# Minibinder mutations against uracil-DNA glycosylase

The target is a eukaryotic uracil-DNA glycosylase.

Target sequence: MDKFLKKSRPREAEEQPDADAAAASKVARTSAASGSDAKPLAPEVASLIEHLTDPQWREALRGEVCKSYFAQIARAVSLERGKKTVFPPAPEVFSAFNLTPLPEVRVVVLGQDPYHGPGQAHGLAFSVARGVAVPPSLKNIYKELQDDCPGFKPPQHGHLAGWARQGVLMFNATLTVRRGEANSHAKLGWQDFTDAVIRVLDARTTPTVFILWGGFAQKKGKMISRTRHKVIEAAHPSPLSVTKFRGCRVFSKANEYLEQKGFAPIDWAAL

Starting binder: MEELFEYIGTYSEEVAQRIKDFYYEWNATIDDLFWMLDENDPDLDVDFDENDKLALKLFKEELKELQ

Modelled complex:
């Protein structure tokens, strides 16, 4: 379990019953619910989205949660968890967003789907839970960091929450996977949801770095403004593309842009 | 493992060499090799031709026999 996830943030009753809302109860639903549908969320949707706890992410994505495709995701995932093992565990599906609140995002790293082995995925792209061997792609990421950021020493683990706490949003295009079956949830609708995540980030006036490794991430990131944000494209860190990946220097390039824009650089060694 | 790399190399020298470099650089286990193959997304920015794809498939099949 990631002990840096904010667990004790009190849930504010932001729906303080307004005296005016009580008086208008016969007329119509208040405009305070305008970003959500007029109906209660389906139980499966409510159960899924309760794990997204960051309030700014919840507000930014409220419209998506109410759409039929999201209900389809929630129902499919709920049914599969009743029959099969789905990763990551339900409380960790939205770890990336909970660990990197929307206003704090400075760097975005996009993956494809969660690791599908037991105990591996915990909700951050490229990251594995403590006690799990460092994955092949992350080995190559660490090797590039050694060259790109002098003084970086690879940790003996692949748990990347330290980057997330500094504003590195590491999320997958598909947020769940069936045990043992890579990309098994790719068609459930997650990509519509994560397209909306990218649109939220792209629309911000905060200059943001997008690191897009490989053709999949680069296709998904085509919508990103290259004038408001810095997009860094490179080959994927997989051993199969490593000869094109090495030398990409995305980590120092990200920090150069952040400093140019007046932000603190990422301490890539703080893992 | 050298015989397997030579076999795969008859289909794709590039694929064989990439796997071999990973294997020796990291002292990779059989599980590491399967993990590498599971990370193999068709959109890896590598223009794999049909021989490259066949080499990967055959490597995975032979690797299963070693488990």
């Amino acid at each position: 379990m990631d002990k840096f996830l904010k667990k004790s943030r009190p849930r504010e009753a932001e729906e303080q019953p307004d005296a005016d809302a009580a008086a208008a109860s016969k007329v119509a639903r208040t405009s305070a619910a305008s970003g959500s549908d007029a109906k209660p969320l389906a139980p499966e949707v409510a159960s899924l989205i309760e794990h997204l706890t960051d309030p700014q992410w919840r507000e930014a994505l409220r419209g998506e949660v109410c759409k039929s495709y999201f209900a389809q995701i929630a129902r499919a995932v709920s049914l599969e968890r009743g029959k099969k093992t789905v990763f990551p565990p339900a409380p960790e599906v939205f770890s990336a967003f909970n660990l990197t609140p929307l206003p704090e995002v400075r760097v975005v790293v996009l993956g494809q789907d969660p690791y599908h082995g037991p105990g591996q995925a915990h909700g951050l792209a490229f990251s594995v839970a403590r006690g799990v061997a460092v994955p092949p792609s992350l080995k190559n990421i660490y090797k590039e960091l050694q060259d790109d950021c002098p003084g970086f020493k690879p940790p003996q683990h692949g748990h990347l929450a330290g980057w997330a706490r500094q504003g590195v949003l590491m999320f997958n295009a598909t947020l769940t996977v069936r045990r043992g079956e890579a990309n098994s949830h790719a068609k459930l609708g997650w990509q519509d949801f994560t397209d909306a995540v990218i649109r939220v980030l792209d629309a911000r006036t905060t200059p943001t770095v997008f690191i897009l490794w490989g053709g999949f991430a680069q296709k998904k990131g085509k919508m990103i403004s290259r004038t408001r944000h810095k997009v860094i494209e490179a080959a994927h860190p997989s051993p199969l593309s490593v000869t094109k990946f090495r030398g990409c220097r995305v980590f120092s390039k990200a920090n150069e842009y952040l400093e140019q824009k007046g932000f603190a650089p990422i301490d890539w060694a703080a893992l | 493992m050298e015989e397997l790399f030579e076999y795969i190399g008859t289909y794709s020298e590039e694929v064989a060499q990439r796997i071999k470099d990973f294997y020796y650089e990291w002292n990779a286990t059989i599980d590491d090799l399967f993990w590498m193959l599971d990370e193999n997304d068709p959109d890896l920015d590598v223009d794999f031709d049909e021989n490259d794809k066949l080499a990967l498939k055959l490597f995975k099949e032979e690797l299963k026999e070693l488990q």

All structures and outcomes here are predictions, with no binding measurements behind them.

## M36->Q

Binder M36, in helix 3, rests against target P136 and P239. Glutamine here is strongly disfavored by the calculation, and the mutant has no reliable pose. A polar amide is probably a poor substitute for methionine against these nonpolar proline rings. The starting design remains the parent.

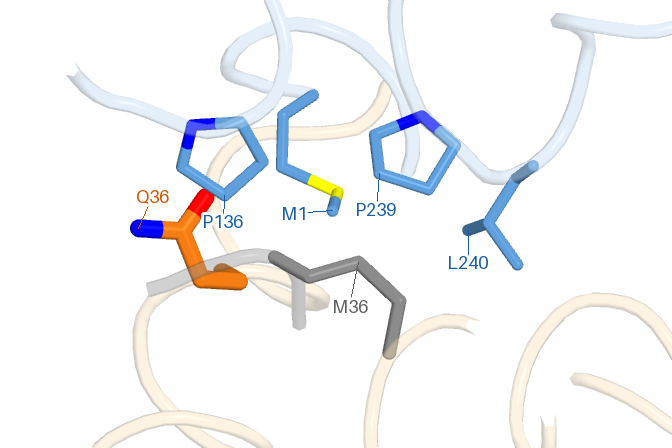
M36->Q near target P136, P239 and L240, with the old side chain gray, the new one orange and target residues blue. Throughout, dashed lines are the polar contacts of just the one model drawn; the description keeps to bonds found in a majority of the models.

## L56->V

In binder helix 4, L56 contacts target L240. The calculation is indifferent to valine, so the parent stays. V56 still reaches L240 in a shifted pose, where binder I19 and M36 also meet L240 and binder D47 forms a salt bridge with target K244. The rearrangement may make up for the shorter side chain.

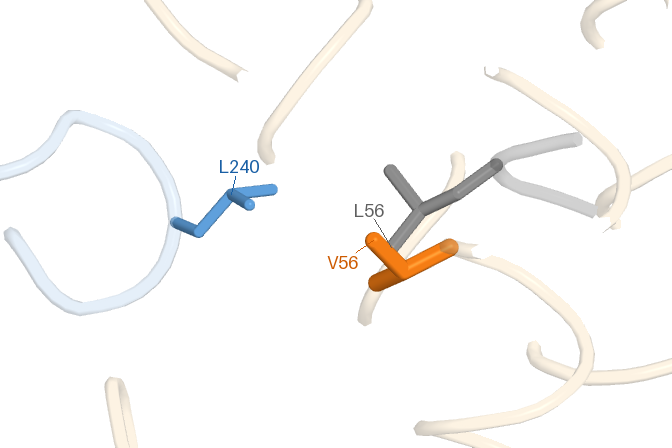
L56->V beside target L240.

## F48->L

Binder loop residue F48 also leans on target L240. Leucine is expected to make little difference and is not kept. L48 has no consistent contact with the target, which suggests that the ring adds little to the packing around L240.

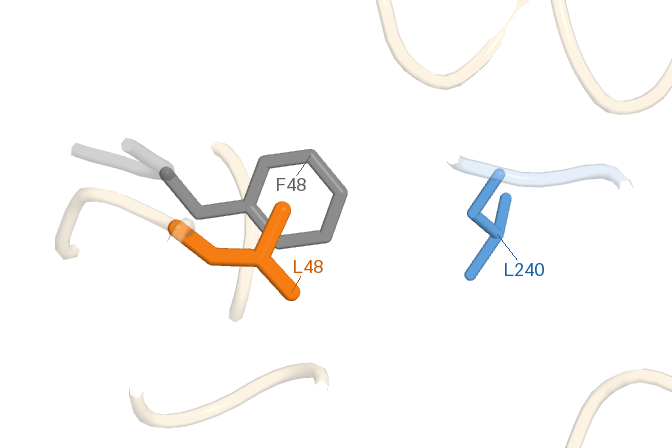
F48->L with target L240.

## L44->Q

L44, in the same binder loop, lies against target H236, S238 and L240. Glutamine is expected to hurt, and the parent is unchanged. Q44 sits instead against target G215 and F216, hydrogen bonding to the F216 backbone. That bond apparently does not repay the loss of nonpolar cover on the H236 to L240 stretch.

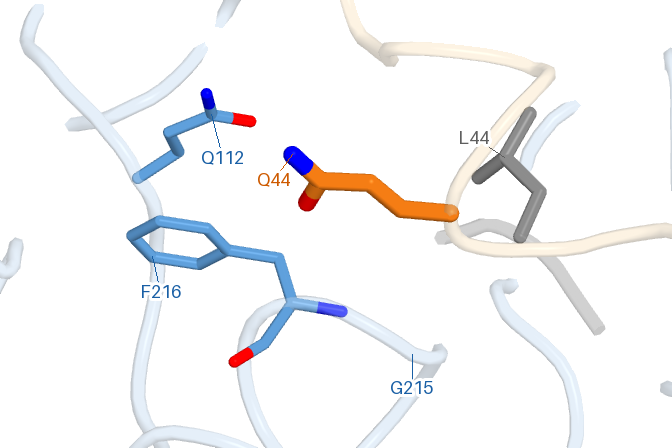
L44->Q near target Q112, G215 and F216, with the old binder superimposed on the new pose.

## V46->F

Binder loop residue V46 touches target S241. The calculation heavily disfavors phenylalanine, and the mutation is dropped. No dependable pose emerges, possibly because the ring is too bulky for the space beside this target loop.

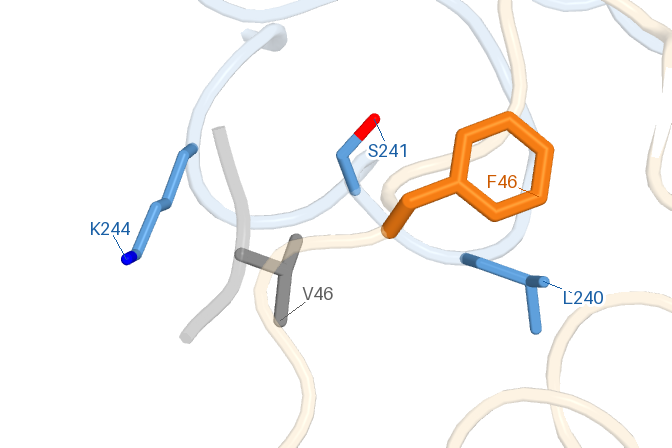
V46->F near target L240, S241 and K244, with the mutant superimposed on the parent's pose.

## D41->S

From the binder loop, D41 only grazes target Q112 and F216. Serine comes out neutral and is not adopted. S41 hydrogen bonds to Q112, but an exposed bond like this may gain little over one to water.

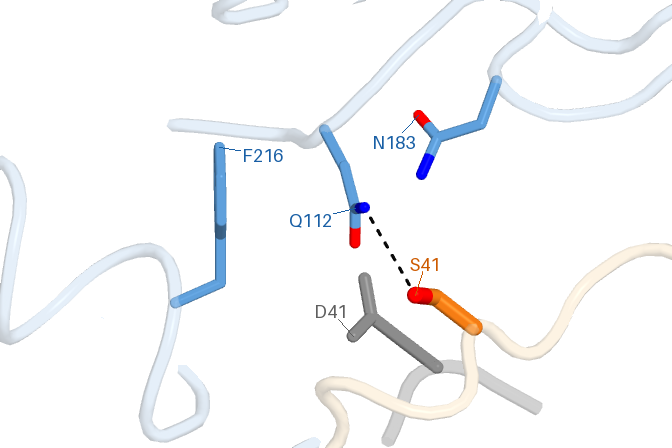
D41->S among target Q112, N183 and F216.

## N40->M

Binder N40, just past helix 3, contacts target L240. Methionine is strongly favored by the calculation, and this mutant becomes the parent. M40 spreads across target H236, S238 and L240, where its long, flexible, nonpolar side chain probably buries more surface than asparagine can.

The pose also shifts. Binder W26 gains target P135 and P136, and binder M36 gains target L240. Meanwhile, binder W35 leaves target V128 and V132, and binder D45 leaves target G214.

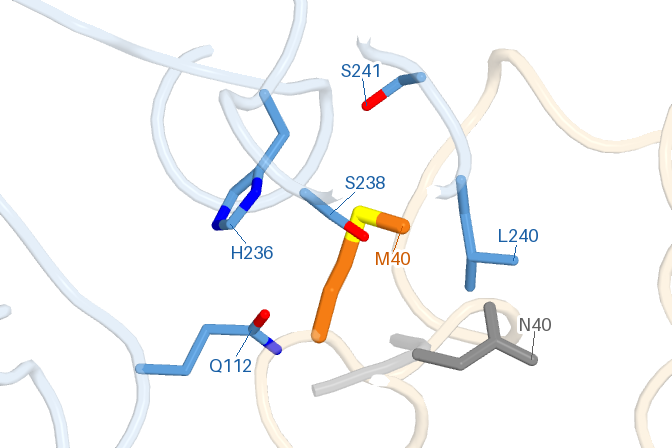
N40->M with target Q112, H236, S238, L240 and S241.

## T29->S

T29, in the binder loop before helix 3, makes no lasting contact with the target. Serine is expected neither to help nor to hurt, so threonine stays. S29 is equally uninvolved, and a hydrogen bond between binder D41 and target N183 disappears without evident cost.

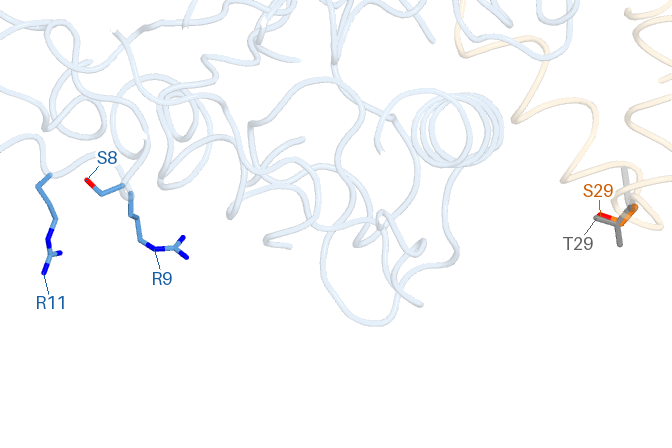
T29->S with target S8, R9 and R11.

## L56->F

The parent still has L56 against target L240. With phenylalanine, the calculation shows no real preference, and the parent stands. F56 keeps the L240 contact. Elsewhere, gains such as a backbone hydrogen bond from binder L44 to target G215 accompany losses such as binder D38 packing on target H116. Since valine is also tolerated, size seems to matter little among these nonpolar side chains.

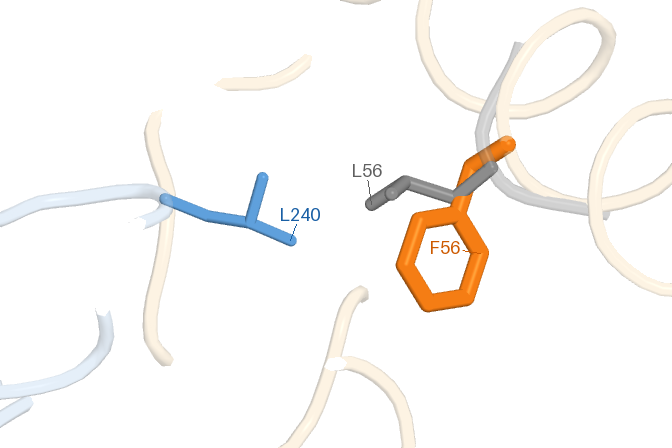
L56->F beside target L240.

## W35->M

In binder helix 3, W35 covers target Y115, Q120, A133, P135 and P136. Methionine is expected to help, and it joins M40 in the new parent. M35 keeps only Y115, P135 and P136, and the pose moves.

New backbone hydrogen bonds link binder R18 to target L240, binder E39 to target H236, and binder L44 to target G215. Binder R18 loses its packing on target T243, and binder W26 comes off target P135 and P136. The slimmer side chain may let the binder settle better while retaining the central nonpolar contact.

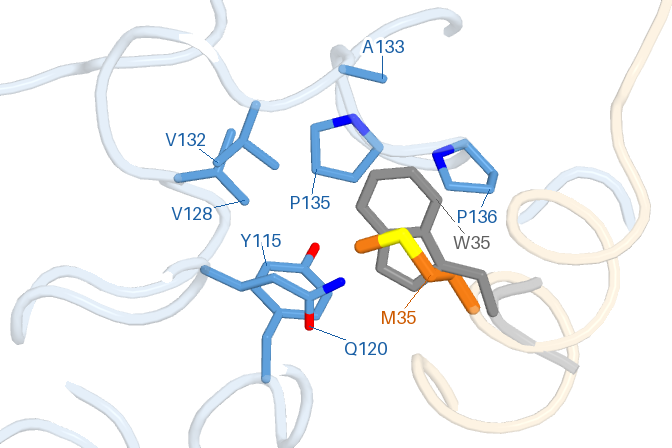
W35->M among target Y115, Q120, V128, V132, A133, P135 and P136.

## D31->E

Binder D31, in helix 3, has no persistent target partner. Glutamate leaves the prediction about level and is not carried forward. The longer E31 reaches target Q120 with a hydrogen bond, which is probably too peripheral to matter.

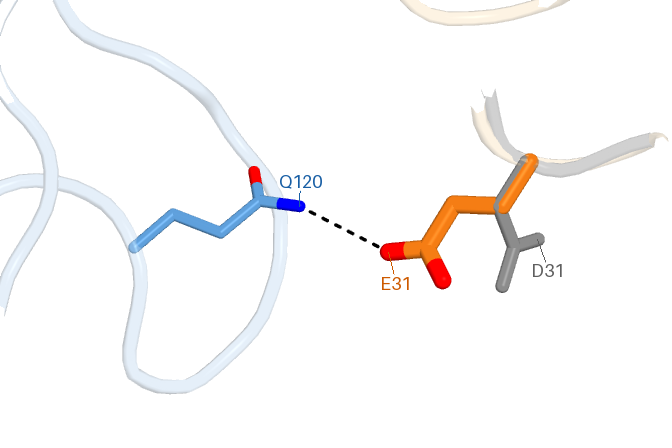
D31->E beside target Q120.

## W26->F

W26 in binder helix 2 lies along target K139. Phenylalanine is neither favored nor disfavored, so the parent keeps tryptophan. F26 contacts target K139 and K143, and binder V46 picks up target S241. Either ring seems able to rest on the hydrocarbon part of a lysine.

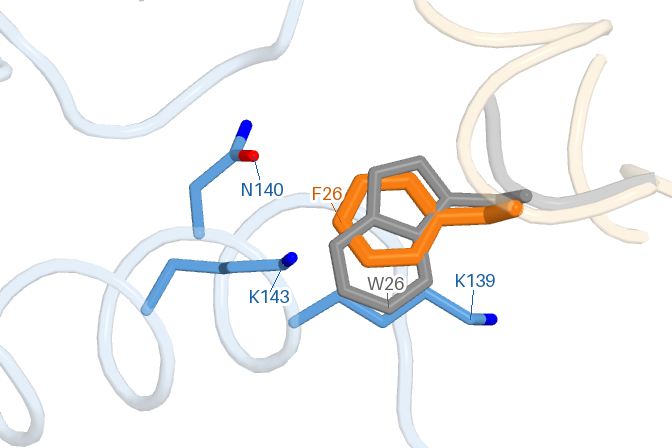
W26->F near target K139, N140 and K143.

## I19->M

Binder I19, also in helix 2, just brushes target L240. Methionine is expected to hurt badly and is discarded. M19 likewise hardly meets L240, while binder F48 gains target L240 and binder D45 loses target G214. These small changes do not explain so large a penalty, though isoleucine might be supporting the binder's own fold.

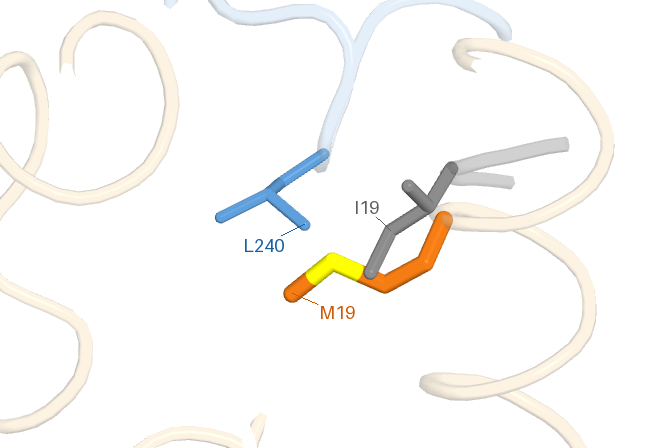
I19->M beside target L240.

## M40->S

The parent's M40 spans target H236, S238 and L240. Serine is sharply disfavored by the calculation, so methionine remains. S40 makes only a hydrogen bond to S238. In the shifted pose, binder R18 approaches the like-charged target K244, and binder E39 loses its backbone bond to target H236. With both asparagine and serine faring far worse than methionine, the site appears to need nonpolar reach.

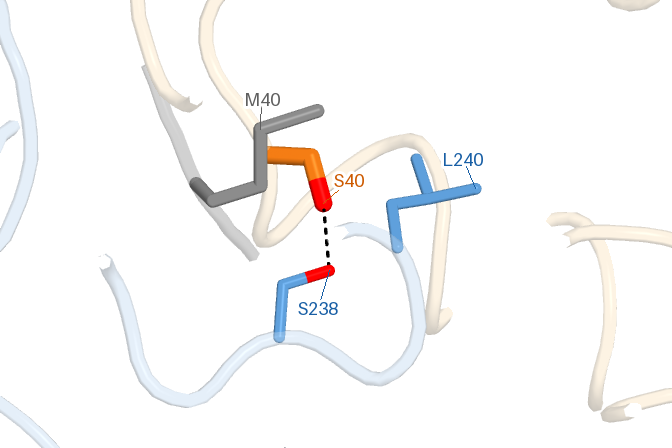
M40->S near target S238 and L240, with the old binder superimposed on the new pose.

## D45->A

Binder loop residue D45 sits against target G214 and H236 and hydrogen bonds to the backbone of target G215 and F216. Alanine is expected to hurt greatly, and the parent is retained. A45 makes no stable contact, and the backbone bonds from binder E39 to target H236 and binder L44 to target G215 vanish too. A new salt bridge between binder D47 and target K244 does not compensate. The carboxylate likely anchors the loop by accepting bonds from backbone NH groups at the start of a target helix.

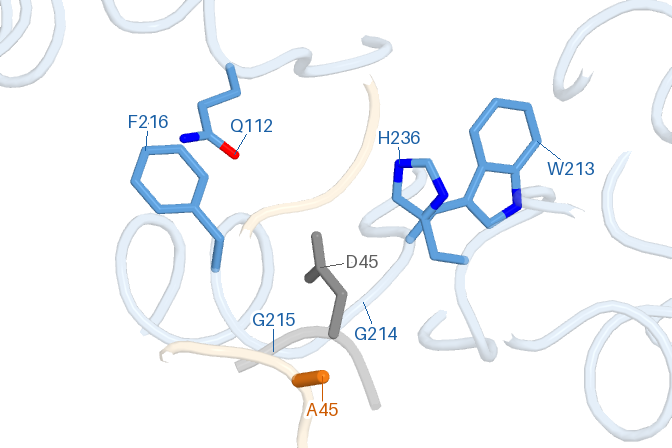
D45->A among target Q112, W213, G214, G215, F216 and H236.

## R18->K

R18 in binder helix 2 packs against target L240 and hydrogen bonds to its backbone. The calculation treats lysine as roughly equivalent, and arginine stays. K18 makes the same contacts, so either long, basic side chain seems adequate.

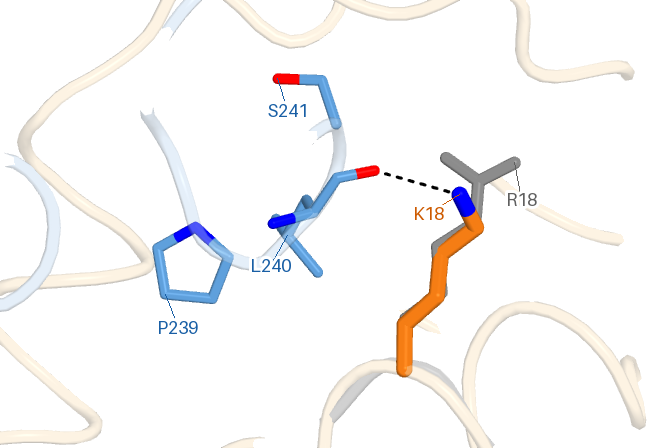
R18->K near target P239, L240 and S241.

## E62->R

Binder E62, in helix 4, has no regular contact with the target. Reversing its charge is expected to have little effect, and the mutation is left out. R62 makes no steady contact either, as fits a position away from the interface.

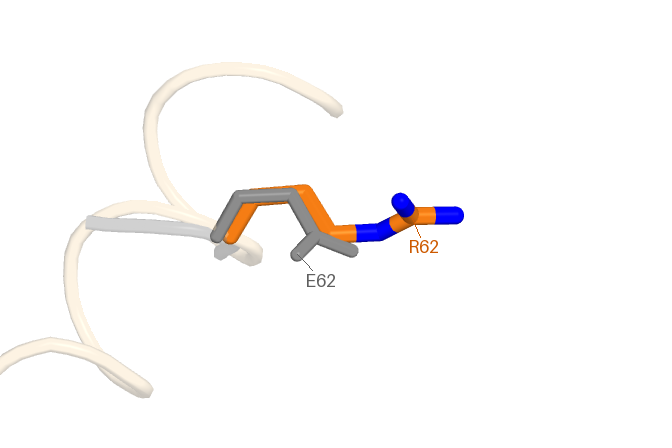
E62->R, with no target residue near enough to draw.

## The resulting design

The best design carries N40->M and W35->M. The calculation favors it by a wide margin over the start and models its interface with confidence.

Final binder: MEELFEYIGTYSEEVAQRIKDFYYEWNATIDDLFMMLDEMDPDLDVDFDENDKLALKLFKEELKELQ

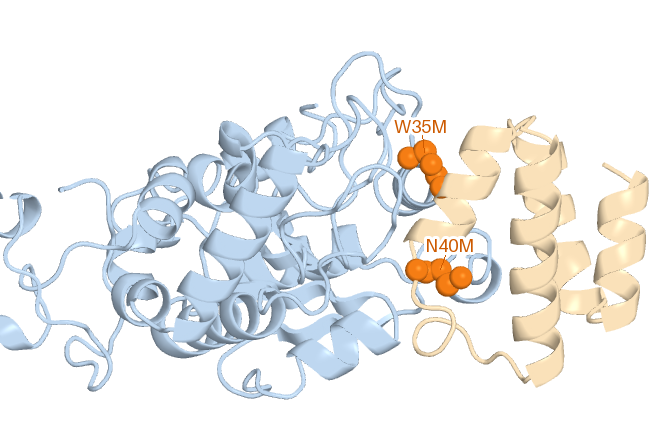
The final complex, with the target pale blue, the binder pale orange and the side chains at mutated positions 35 and 40 as orange spheres.

## What this target wants

The predictions favor nonpolar cover over the target's prolines and its H236 to L240 loop. Binder M40 spans H236, S238 and L240, while binder M36 and F22 cover P136 and P239. At binder position 35, methionine is preferred to tryptophan against target Y115, P135 and P136.

The main polar anchor tested is binder D45, whose carboxylate meets the backbone of target G215 and F216. Binder E39 bonds to target Y115 and S137, D38 to target H116, and E25 pairs with target K143, though these binder positions are untested.

The calculation tolerates either aromatic tried at binder position 26, either basic residue at 18, leucine at 48 and nonpolar residues of varied size at 56. Extra hydrogen bonds from positions 31 and 41 bring no predicted gain. It argues against glutamine at 36 or 44, small polar residues at 40, phenylalanine at 46, methionine at 19 and removing the carboxylate at 45.